Biochemist: The target is a winged helix-turn-helix transcriptional regulator from Weissella koreensis.

Target sequence: MMLNDIGGKIKAASLLTDREFTRRVENKKLSATQLRFLKFIVLNRDNNLTTKQIERASLQGHATVSGVLRRLIRDGYTIESVNIHDRREKFIEPTEKGIQLVVANDKYLEIIDTMMLKDVSEDELDLLNRILDKIVTNLSSQI

Starting minibinder sequence: EDASVRRLRRMLEAASGIEDPERRDLVFSHIAFDFSFSSRLSERAEKLIREAFAEAMRAQDELDRQ

The predicted pose of the binder on its target:
């Protein structure tokens, strides 16, 4: 039987990345998860983005997504509005404060990438990205 | 930039081979979500992300009408 610890390595890398992000950001209450959702919202702000579409795209449960979006609204980074043509549907848009938060924090993502990839060649990175992309696709297609 | 676009296009091409249209569109949506977190996205990468997500949303709308 082949020893396979890839799941543990992925988990450790993810936890260490999040911890490094928290250490560097000025707003210590901003999580990497919140920034991830906010970046997606900002990028798609002209597409009439709905909360249901965010749930689908994130592959995360309703309770998790609702919690993240509630915090983004509470802190003034996004606003929510009801679709007047379908009251169960809610649109989500970034505020100017939210857009500026993304702009201000993108540099920390680049810094962390540089730290993570120290002594990783371009060929190794390309292969790693291809492998991880396959893993994500395989696990996502089981839904 | 160019490397990011190539990688994103490769992911979308692989996902287009998924037989179930609903699952294919879900994977397209997630690819768009995941890549949006990348640092220093080029304008071409951002445009491709938005287009992939918009396409998945249109496909879902057509299925809902049937």
């Amino acid at each position: 039987m082949m020893l396979n610890d890839i799941g543990g390595k992925i988990k450790a890398a993810s936890l260490l990345t999040d911890r490094e992000f928290t250490r560097r950001v000025e707003n210590k209450k901003l999580s990497a998860t919140q920034l991830r959702f906010l970046k997606f919202i900002v990028l798609n702000r002209d597409n009439n983005l709905t909360t249901k579409q965010i749930e689908r795209a994130s592959l995360q449960g309703h309770a998790t997504v609702s919690g993240v979006l509630r915090r983004l609204i509470r802190d003034g980074y996004t606003i929510e509005s009801v679709n007047i043509h379908d009251r169960r549907e809610k649109f989500i848009e970034p505020t100017e404060k939210g857009i500026q938060l993304v702009v201000a924090n993108d540099k920390y993502l680049e810094i962390i990438d540089t730290m993570m990839l120290k002594d990783v060649s371009e060929d190794e990175l390309d292969l790693l990205n291809r492998i991880l992309d396959k893993i994500v696709t395989n696990l996502s297609s089981q839904i | 930039e160019d490397a990011s676009v190539r990688r994103l296009r490769r992911m979308l091409e692989a996902a287009s081979g998924i037989e179930d249209p609903e699952r294919r569109d879900l994977v397209f949506s997630h690819i768009a979500f995941d890549f949006s977190f990348s640092s220093r996205l080029s304008e071409r990468a951002e445009k491709l992300i938005r287009e992939a997500f918009a396409e998945a949303m249109r496909a879902q709308d057509e299925l809902d009408r049937q």

Structural biologist: All the structures and binding changes discussed here are computational predictions, not experimental observations.

Biochemist: What happens when the binder takes p.Phe53His and p.Ala56Pro?

Structural biologist: The variant scores below the parent sequence. In the binder's third helix, His53 keeps the phenylalanine's contacts with target Phe40, Leu49 and Gln53, but is more polar. Position 56 makes no steady contact either way, though proline may distort the helix, and neighboring binder Met57 loses target Gln53. Either change could be responsible.

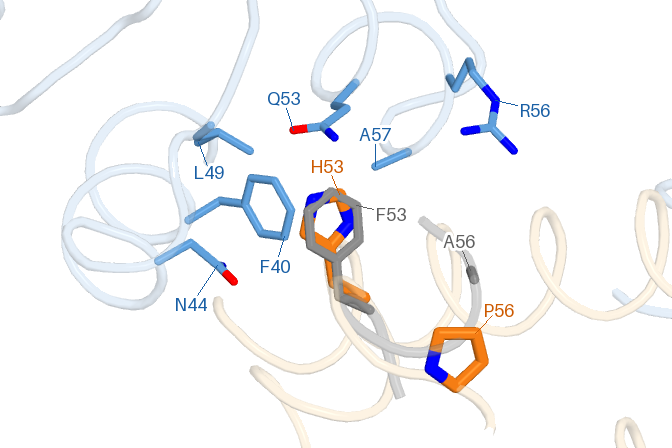
The p.Phe53His and p.Ala56Pro changes near target Phe40, Leu49 and Gln53, with old side chains gray, new ones orange and target residues blue. In every panel, a dashed line is a polar contact in that particular model; the text goes by what most predictions agree on, which may be fewer bonds.

Biochemist: How about p.Arg7Leu with p.Arg50Gln?

Structural biologist: That pair is predicted to weaken binding. In the first helix, Arg7 rests against target Asn129, whereas leucine only grazes target Asp133. Binder Gln50 keeps its contact with target Leu43 and adds a hydrogen bond to that backbone. However, binder Asp34 loses its salt bridge to target Arg36, and the first helix sheds other contacts, which may outweigh the gain.

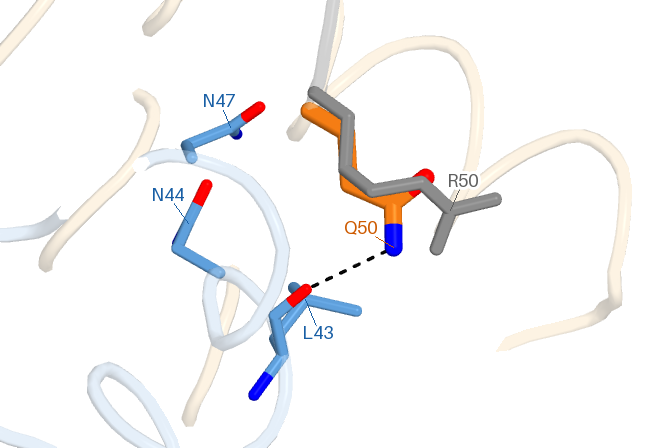
The p.Arg50Gln change beside target Leu43, Asn44 and Asn47.

Biochemist: And p.Asp34Lys with p.Ile49Thr?

Structural biologist: This scores far below the parent sequence. Reversing the charge at 34, in the second helix, trades the salt bridge with target Arg36 for one with target Asp133. Binder Phe33 and Phe37 also lose contacts, so the new pairing may disturb the helix's seating. Binder Thr49 still touches target Leu43, with less hydrophobic surface than isoleucine offers.

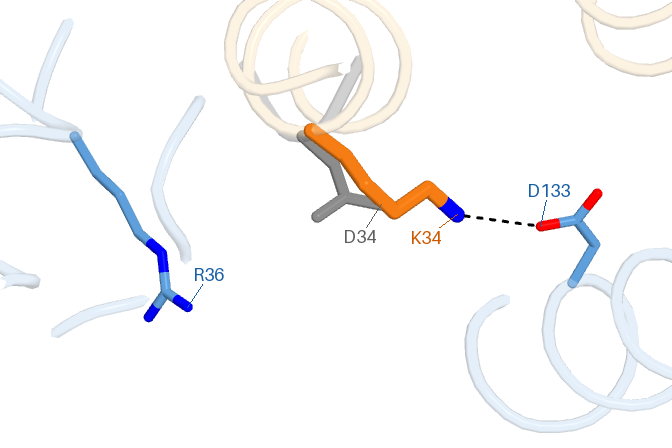
The p.Asp34Lys change with target Arg36 and Asp133.

Biochemist: What do p.Arg7Glu and p.Ser29Ala do?

Structural biologist: Predicted binding is essentially unchanged, so the parent sequence stays. Binder Glu7 gives up target Asn129 and sits near the like-charged target Asp133, while binder Ala29 touches target Ala57 just as serine does. Neither the arginine nor the serine hydroxyl seems essential.

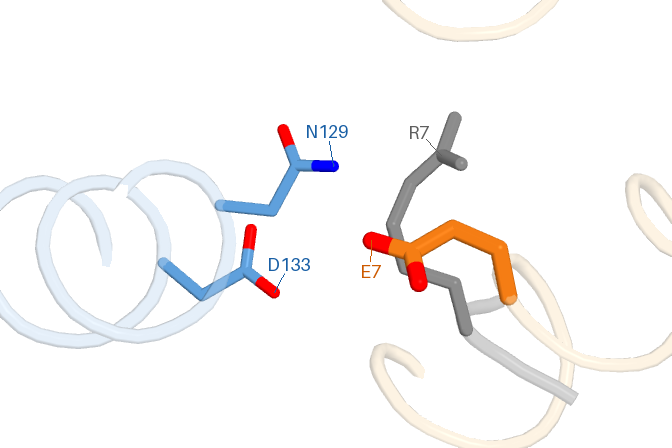
The p.Arg7Glu change near target Asn129 and Asp133.

Biochemist: What comes of p.Met11Gln plus p.Ser36Glu?

Structural biologist: They are predicted to weaken binding greatly. In the parent sequence, Met11 lies against target Asp133 and Ser36 against target Phe40. The variant cannot be placed reliably on the target, so there are no new contacts to interpret. A larger, charged residue may fit poorly beside that aromatic ring, but this is a guess.

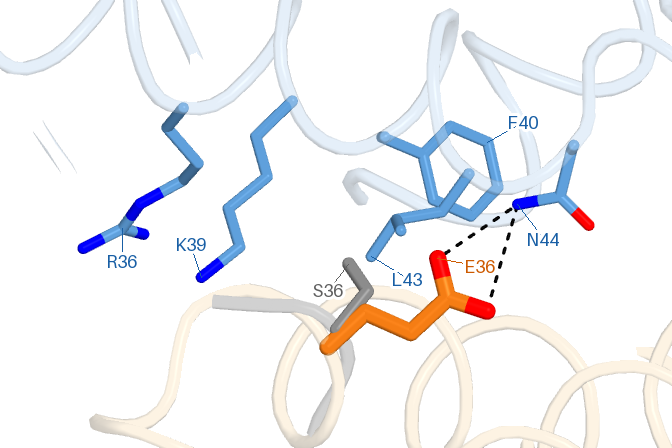
The p.Ser36Glu change near target Lys39, Phe40 and Leu43.

Biochemist: How does p.Met11Arg with p.Phe37Trp fare?

Structural biologist: It scores above the parent sequence and takes its place. Binder Arg11 keeps the contact with target Asp133 and adds a salt bridge that methionine cannot make. Binder Trp37 sets a larger ring against target Leu35, Arg36 and Leu109, the phenylalanine's partners. The backbone hydrogen bond to target Lys39 passes from binder residue 37 to Ser36. Better charge pairing and broader packing could both contribute.

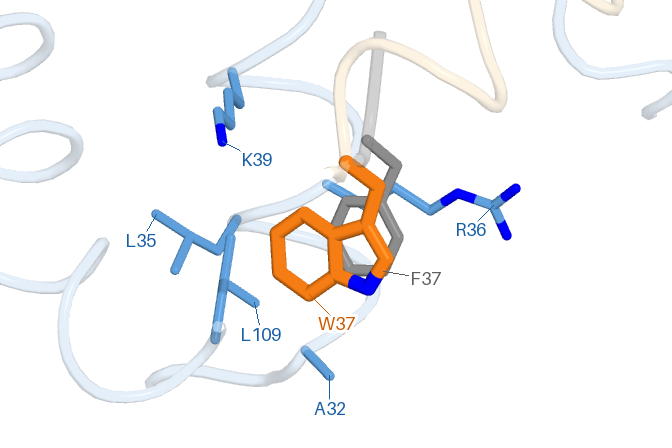
The p.Phe37Trp change among target Leu35, Arg36, Lys39 and Leu109.

Biochemist: What about p.Ala3Glu and p.Gln60Leu?

Structural biologist: These are predicted to strengthen binding, and both carry forward. Binder position 3 has no steady target contact before or after. In the third helix, Leu60 gives up glutamine's hydrogen bond to target Arg56 but still lies against it, while binder Asp61 gains a salt bridge to that arginine. Leucine may suit the arginine's hydrocarbon stem, leaving its charged tip to an acid.

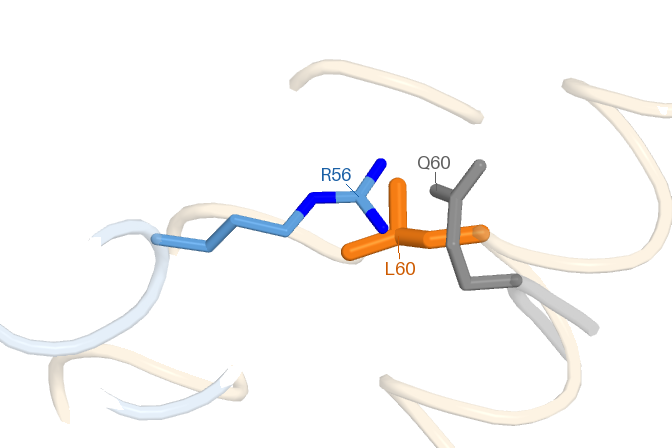
The p.Gln60Leu change beside target Arg56.

Biochemist: And p.Arg23Lys together with p.His30Tyr?

Structural biologist: The variant scores about level with the parent sequence and is not kept. At binder position 23, the hydrogen bond moves from the backbone of target Ser141 to that of Thr137. Binder Tyr30 loses histidine's hydrogen bond to the target Ala57 backbone, keeps target Leu59 and adds Val136. The gains and losses may cancel.

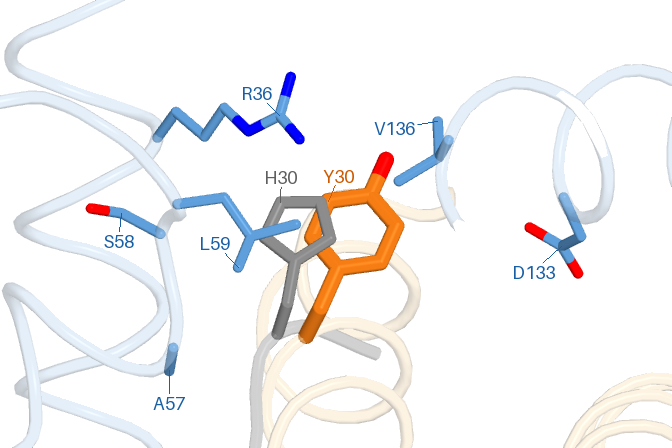
The p.His30Tyr change near target Ala57, Leu59 and Val136.

Biochemist: What is the effect of p.Phe33Met with p.Leu60Ile?

Structural biologist: Predicted binding hardly moves, and the parent sequence remains. Binder Met33 keeps the ring's contacts with target Phe37, Phe40, Ala57 and Ser58, though not Arg36, which also loses its salt bridge to binder Asp34. Binder Ile60 only brushes target Arg56. A long, flexible hydrophobic side chain apparently can stand in for the ring.

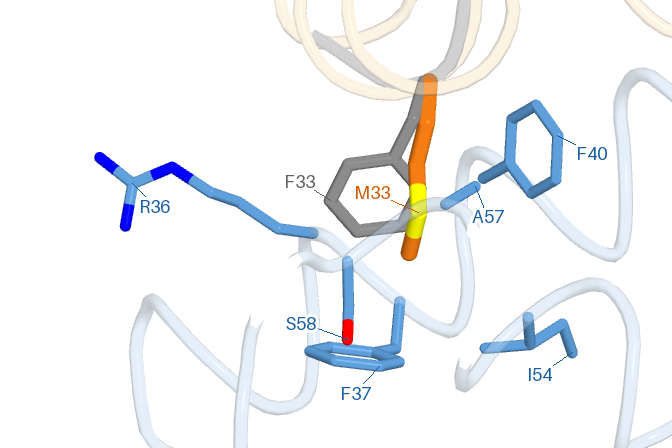
The p.Phe33Met change among target Arg36, Phe37, Phe40, Ala57 and Ser58.

Biochemist: Where do p.Ser36Thr and p.Leu41Lys land?

Structural biologist: Far below the parent sequence. Binder Thr36 keeps its backbone hydrogen bond to target Lys39 and extends its contacts from target Phe40 to Lys39 and Leu43. In the following loop, Leu41 makes only glancing contact, but lysine there puts positive charge near target Lys39. Binder Ser38 loses its hydrogen bond to that lysine, and binder Glu46 and Arg50 lose target Leu43. Repulsion, crowding or both could be the cause.

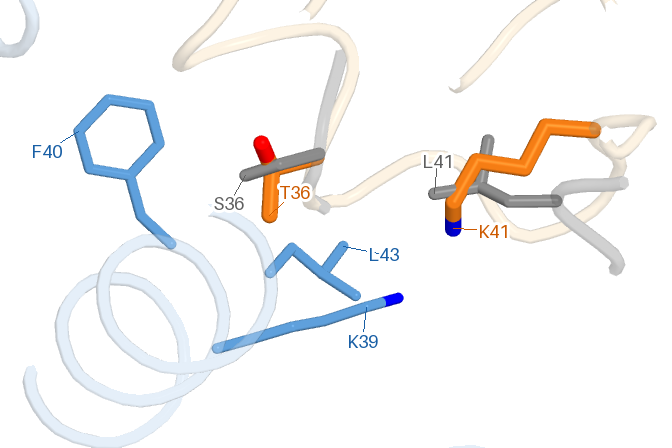
The p.Ser36Thr and p.Leu41Lys changes beside target Lys39, Phe40 and Leu43.

Biochemist: What happens with p.His30Leu and p.Leu60Gln?

Structural biologist: The pair is predicted to weaken binding. Binder Leu30 still touches target Leu59 but cannot hydrogen-bond to the Ala57 backbone. Binder Gln60 regains its hydrogen bond to target Arg56, while binder Asp61 and Asp64 lose their salt bridges to it. That fits the idea that glutamine competes with the acids, although the histidine's loss may also matter.

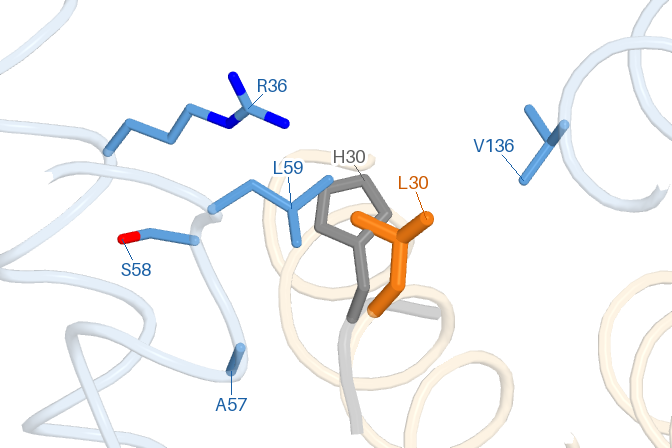
The p.His30Leu change near target Ala57, Ser58 and Leu59.

Biochemist: How about p.Arg10Lys plus p.Ala14Leu?

Structural biologist: They score much the same as the parent sequence and are set aside. Like the arginine, binder Lys10 forms a salt bridge with target Asp126 while sitting near the positive target Arg130. Binder Leu14 reaches Arg130, which alanine does not, without evident benefit. Either basic residue seems adequate at 10.

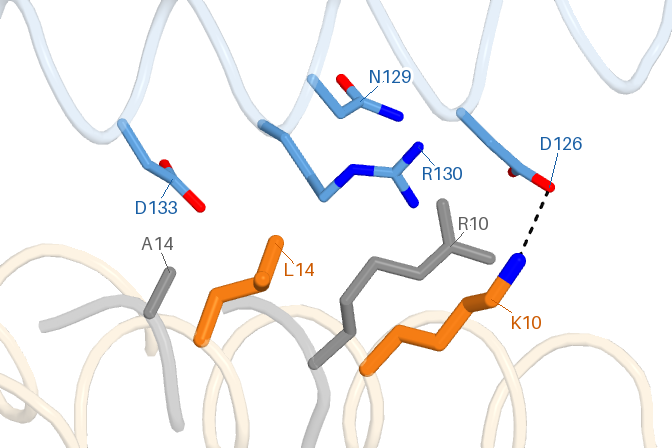
The p.Arg10Lys and p.Ala14Leu changes near target Asp126 and Arg130.

Biochemist: And p.Arg23Lys paired with p.Met57Glu?

Structural biologist: This scores above the parent sequence and becomes the new one. Binder Lys23 again exchanges target Ser141 and Gln142 for Thr137, and binder Glu22 now hydrogen-bonds to Gln142. Binder Glu57 retains methionine's contact with target Gln53 and adds a salt bridge to target Arg56. That charge pairing is a plausible source of the gain, but neither change appears alone.

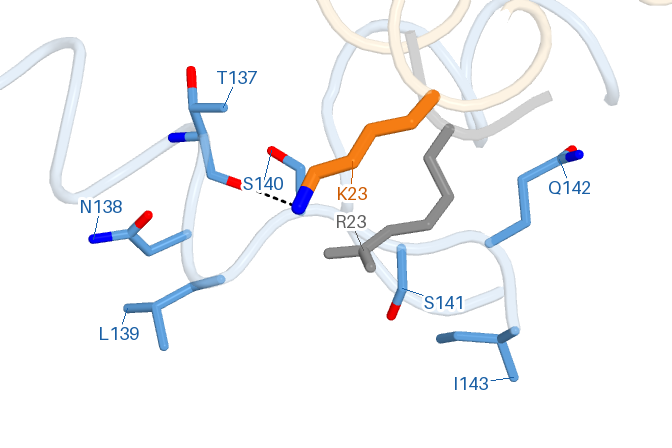
The p.Arg23Lys change near target Thr137, Ser141 and Gln142.

Biochemist: What do p.Arg11Glu and p.Ser29Val give?

Structural biologist: A large predicted weakening of binding. Binder Glu11 replaces the salt bridge to target Asp133 with a likely repulsion. Binder Val29 touches target Arg56 as well as Ala57, and its branching may crowd the site. Binder Ile18, Glu22 and Lys23 lose contacts with target Thr137 or Gln142, suggesting that this side of the interface loosens.

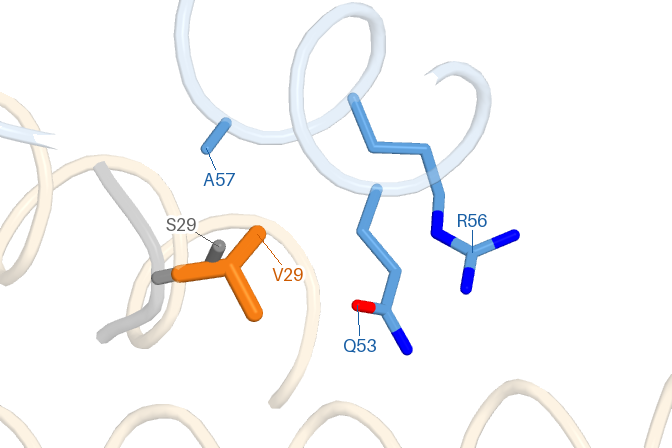
The p.Ser29Val change near target Gln53, Arg56 and Ala57.

Biochemist: What about p.Phe33Val with p.Glu46Asp?

Structural biologist: The variant scores far below the parent sequence. No trustworthy bound arrangement emerges, so any explanation is tentative. Unlike methionine, valine may be too short to fill the space binder Phe33 occupies by target Phe37 and Phe40. Aspartate also shortens the binder side chain that meets target Leu43, and both new residues favor helices less.

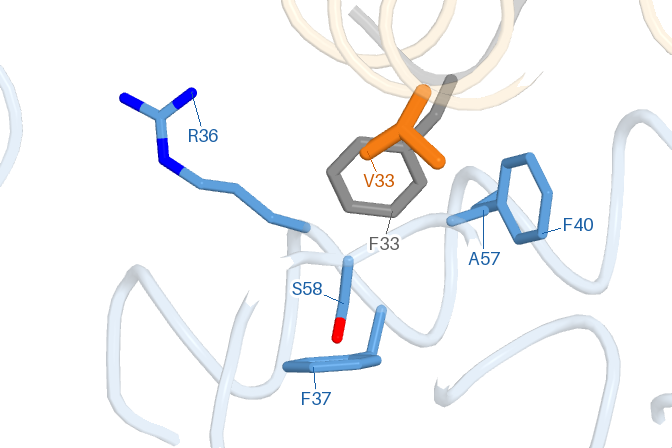
The p.Phe33Val change among target Phe37, Phe40, Ala57 and Ser58.

Biochemist: How do p.Arg7Phe and p.Glu57Lys compare?

Structural biologist: They are predicted to weaken binding sharply. Binder position 7 stays marginal, skimming target Asp126 instead of Asn129. Binder Lys57 keeps target Gln53 but loses the salt bridge to Arg56 and reaches the backbone of target Asn47. Its new hydrogen bond there probably does not repay the lost charge pairing.

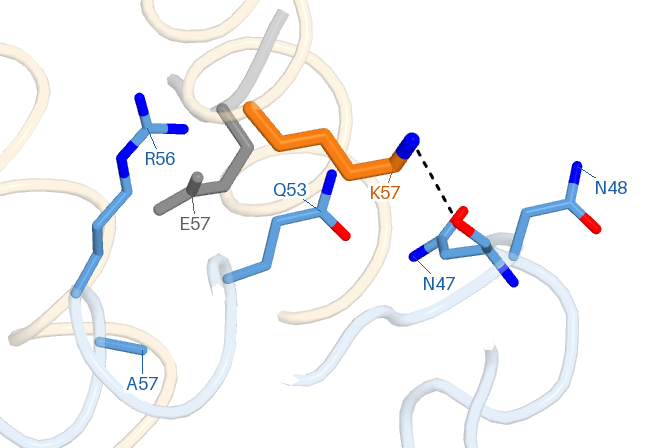
The p.Glu57Lys change with target Asn47, Gln53 and Arg56.

Biochemist: And p.Val27Ser with p.Glu57Arg?

Structural biologist: This also scores far below the parent sequence. Binder Ser27 loses valine's light contact with target Thr137 and Ser140, and binder Ile18 and Lys23 let go of Thr137. Binder Arg57 leaves target Gln53 and Arg56 to hydrogen-bond with the backbone of target Asn47 and Asn48. The parallel with lysine suggests that positive charge is unwelcome here, though each comes with another change.

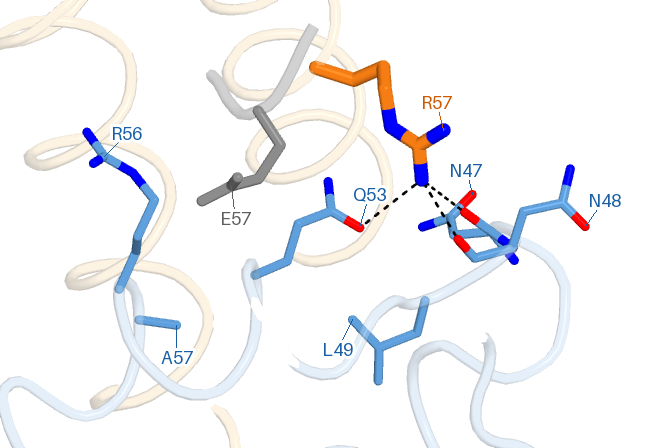
The p.Glu57Arg change with target Asn47, Asn48, Gln53 and Arg56.

Biochemist: Which design is best overall?

Structural biologist: The one carrying p.Ala3Glu, p.Met11Arg, p.Arg23Lys, p.Phe37Trp, p.Met57Glu and p.Gln60Leu. It scores far above the starting design, with a confidently predicted interface.

Final sequence: EDESVRRLRRRLEAASGIEDPEKRDLVFSHIAFDFSWSSRLSERAEKLIREAFAEAERALDELDRQ

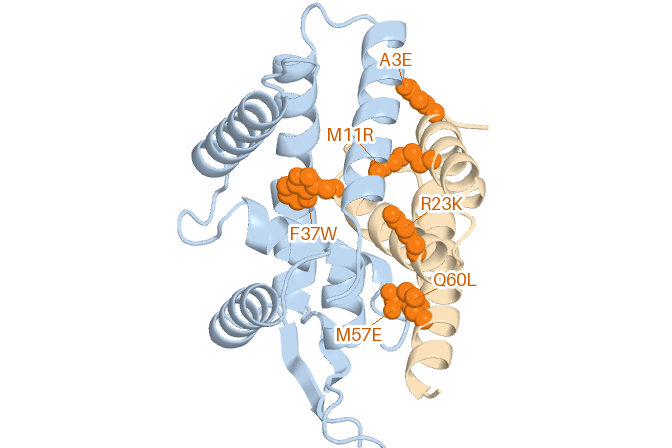
The whole final complex, with the target pale blue, the binder pale orange and side chains that differ from the start as orange spheres.

Biochemist: So what does this target want from a binder?

Structural biologist: The predictions favor a hydrophobic center ringed by matched charges. Binder position 33 needs a sizable hydrophobic side chain, phenylalanine or methionine, against target Phe37 and Phe40. Binder Trp37 covers target Phe21, Leu35 and Leu109, binder Phe53 meets target Phe40 and Leu49, and binder Leu26 and His30 lie against target Leu59.

Around them, the models favor basic binder residues at 10, 11 and 40, facing target Asp126, Asp133 and Glu110. Acids suit binder position 34, opposite target Arg36, and positions 57, 61 and 64, around target Arg56, with leucine at 60 alongside. Serine at binder position 36 and the following loop hold target Lys39 through backbone hydrogen bonds.

Since the changes come in pairs, individual effects remain inferences. With that caution, the predictions argue against reversing the charge at binder positions 11, 34 or 57, placing a lysine near target Lys39, enlarging binder Ser36, shrinking binder Phe33 to valine or putting proline in the third helix.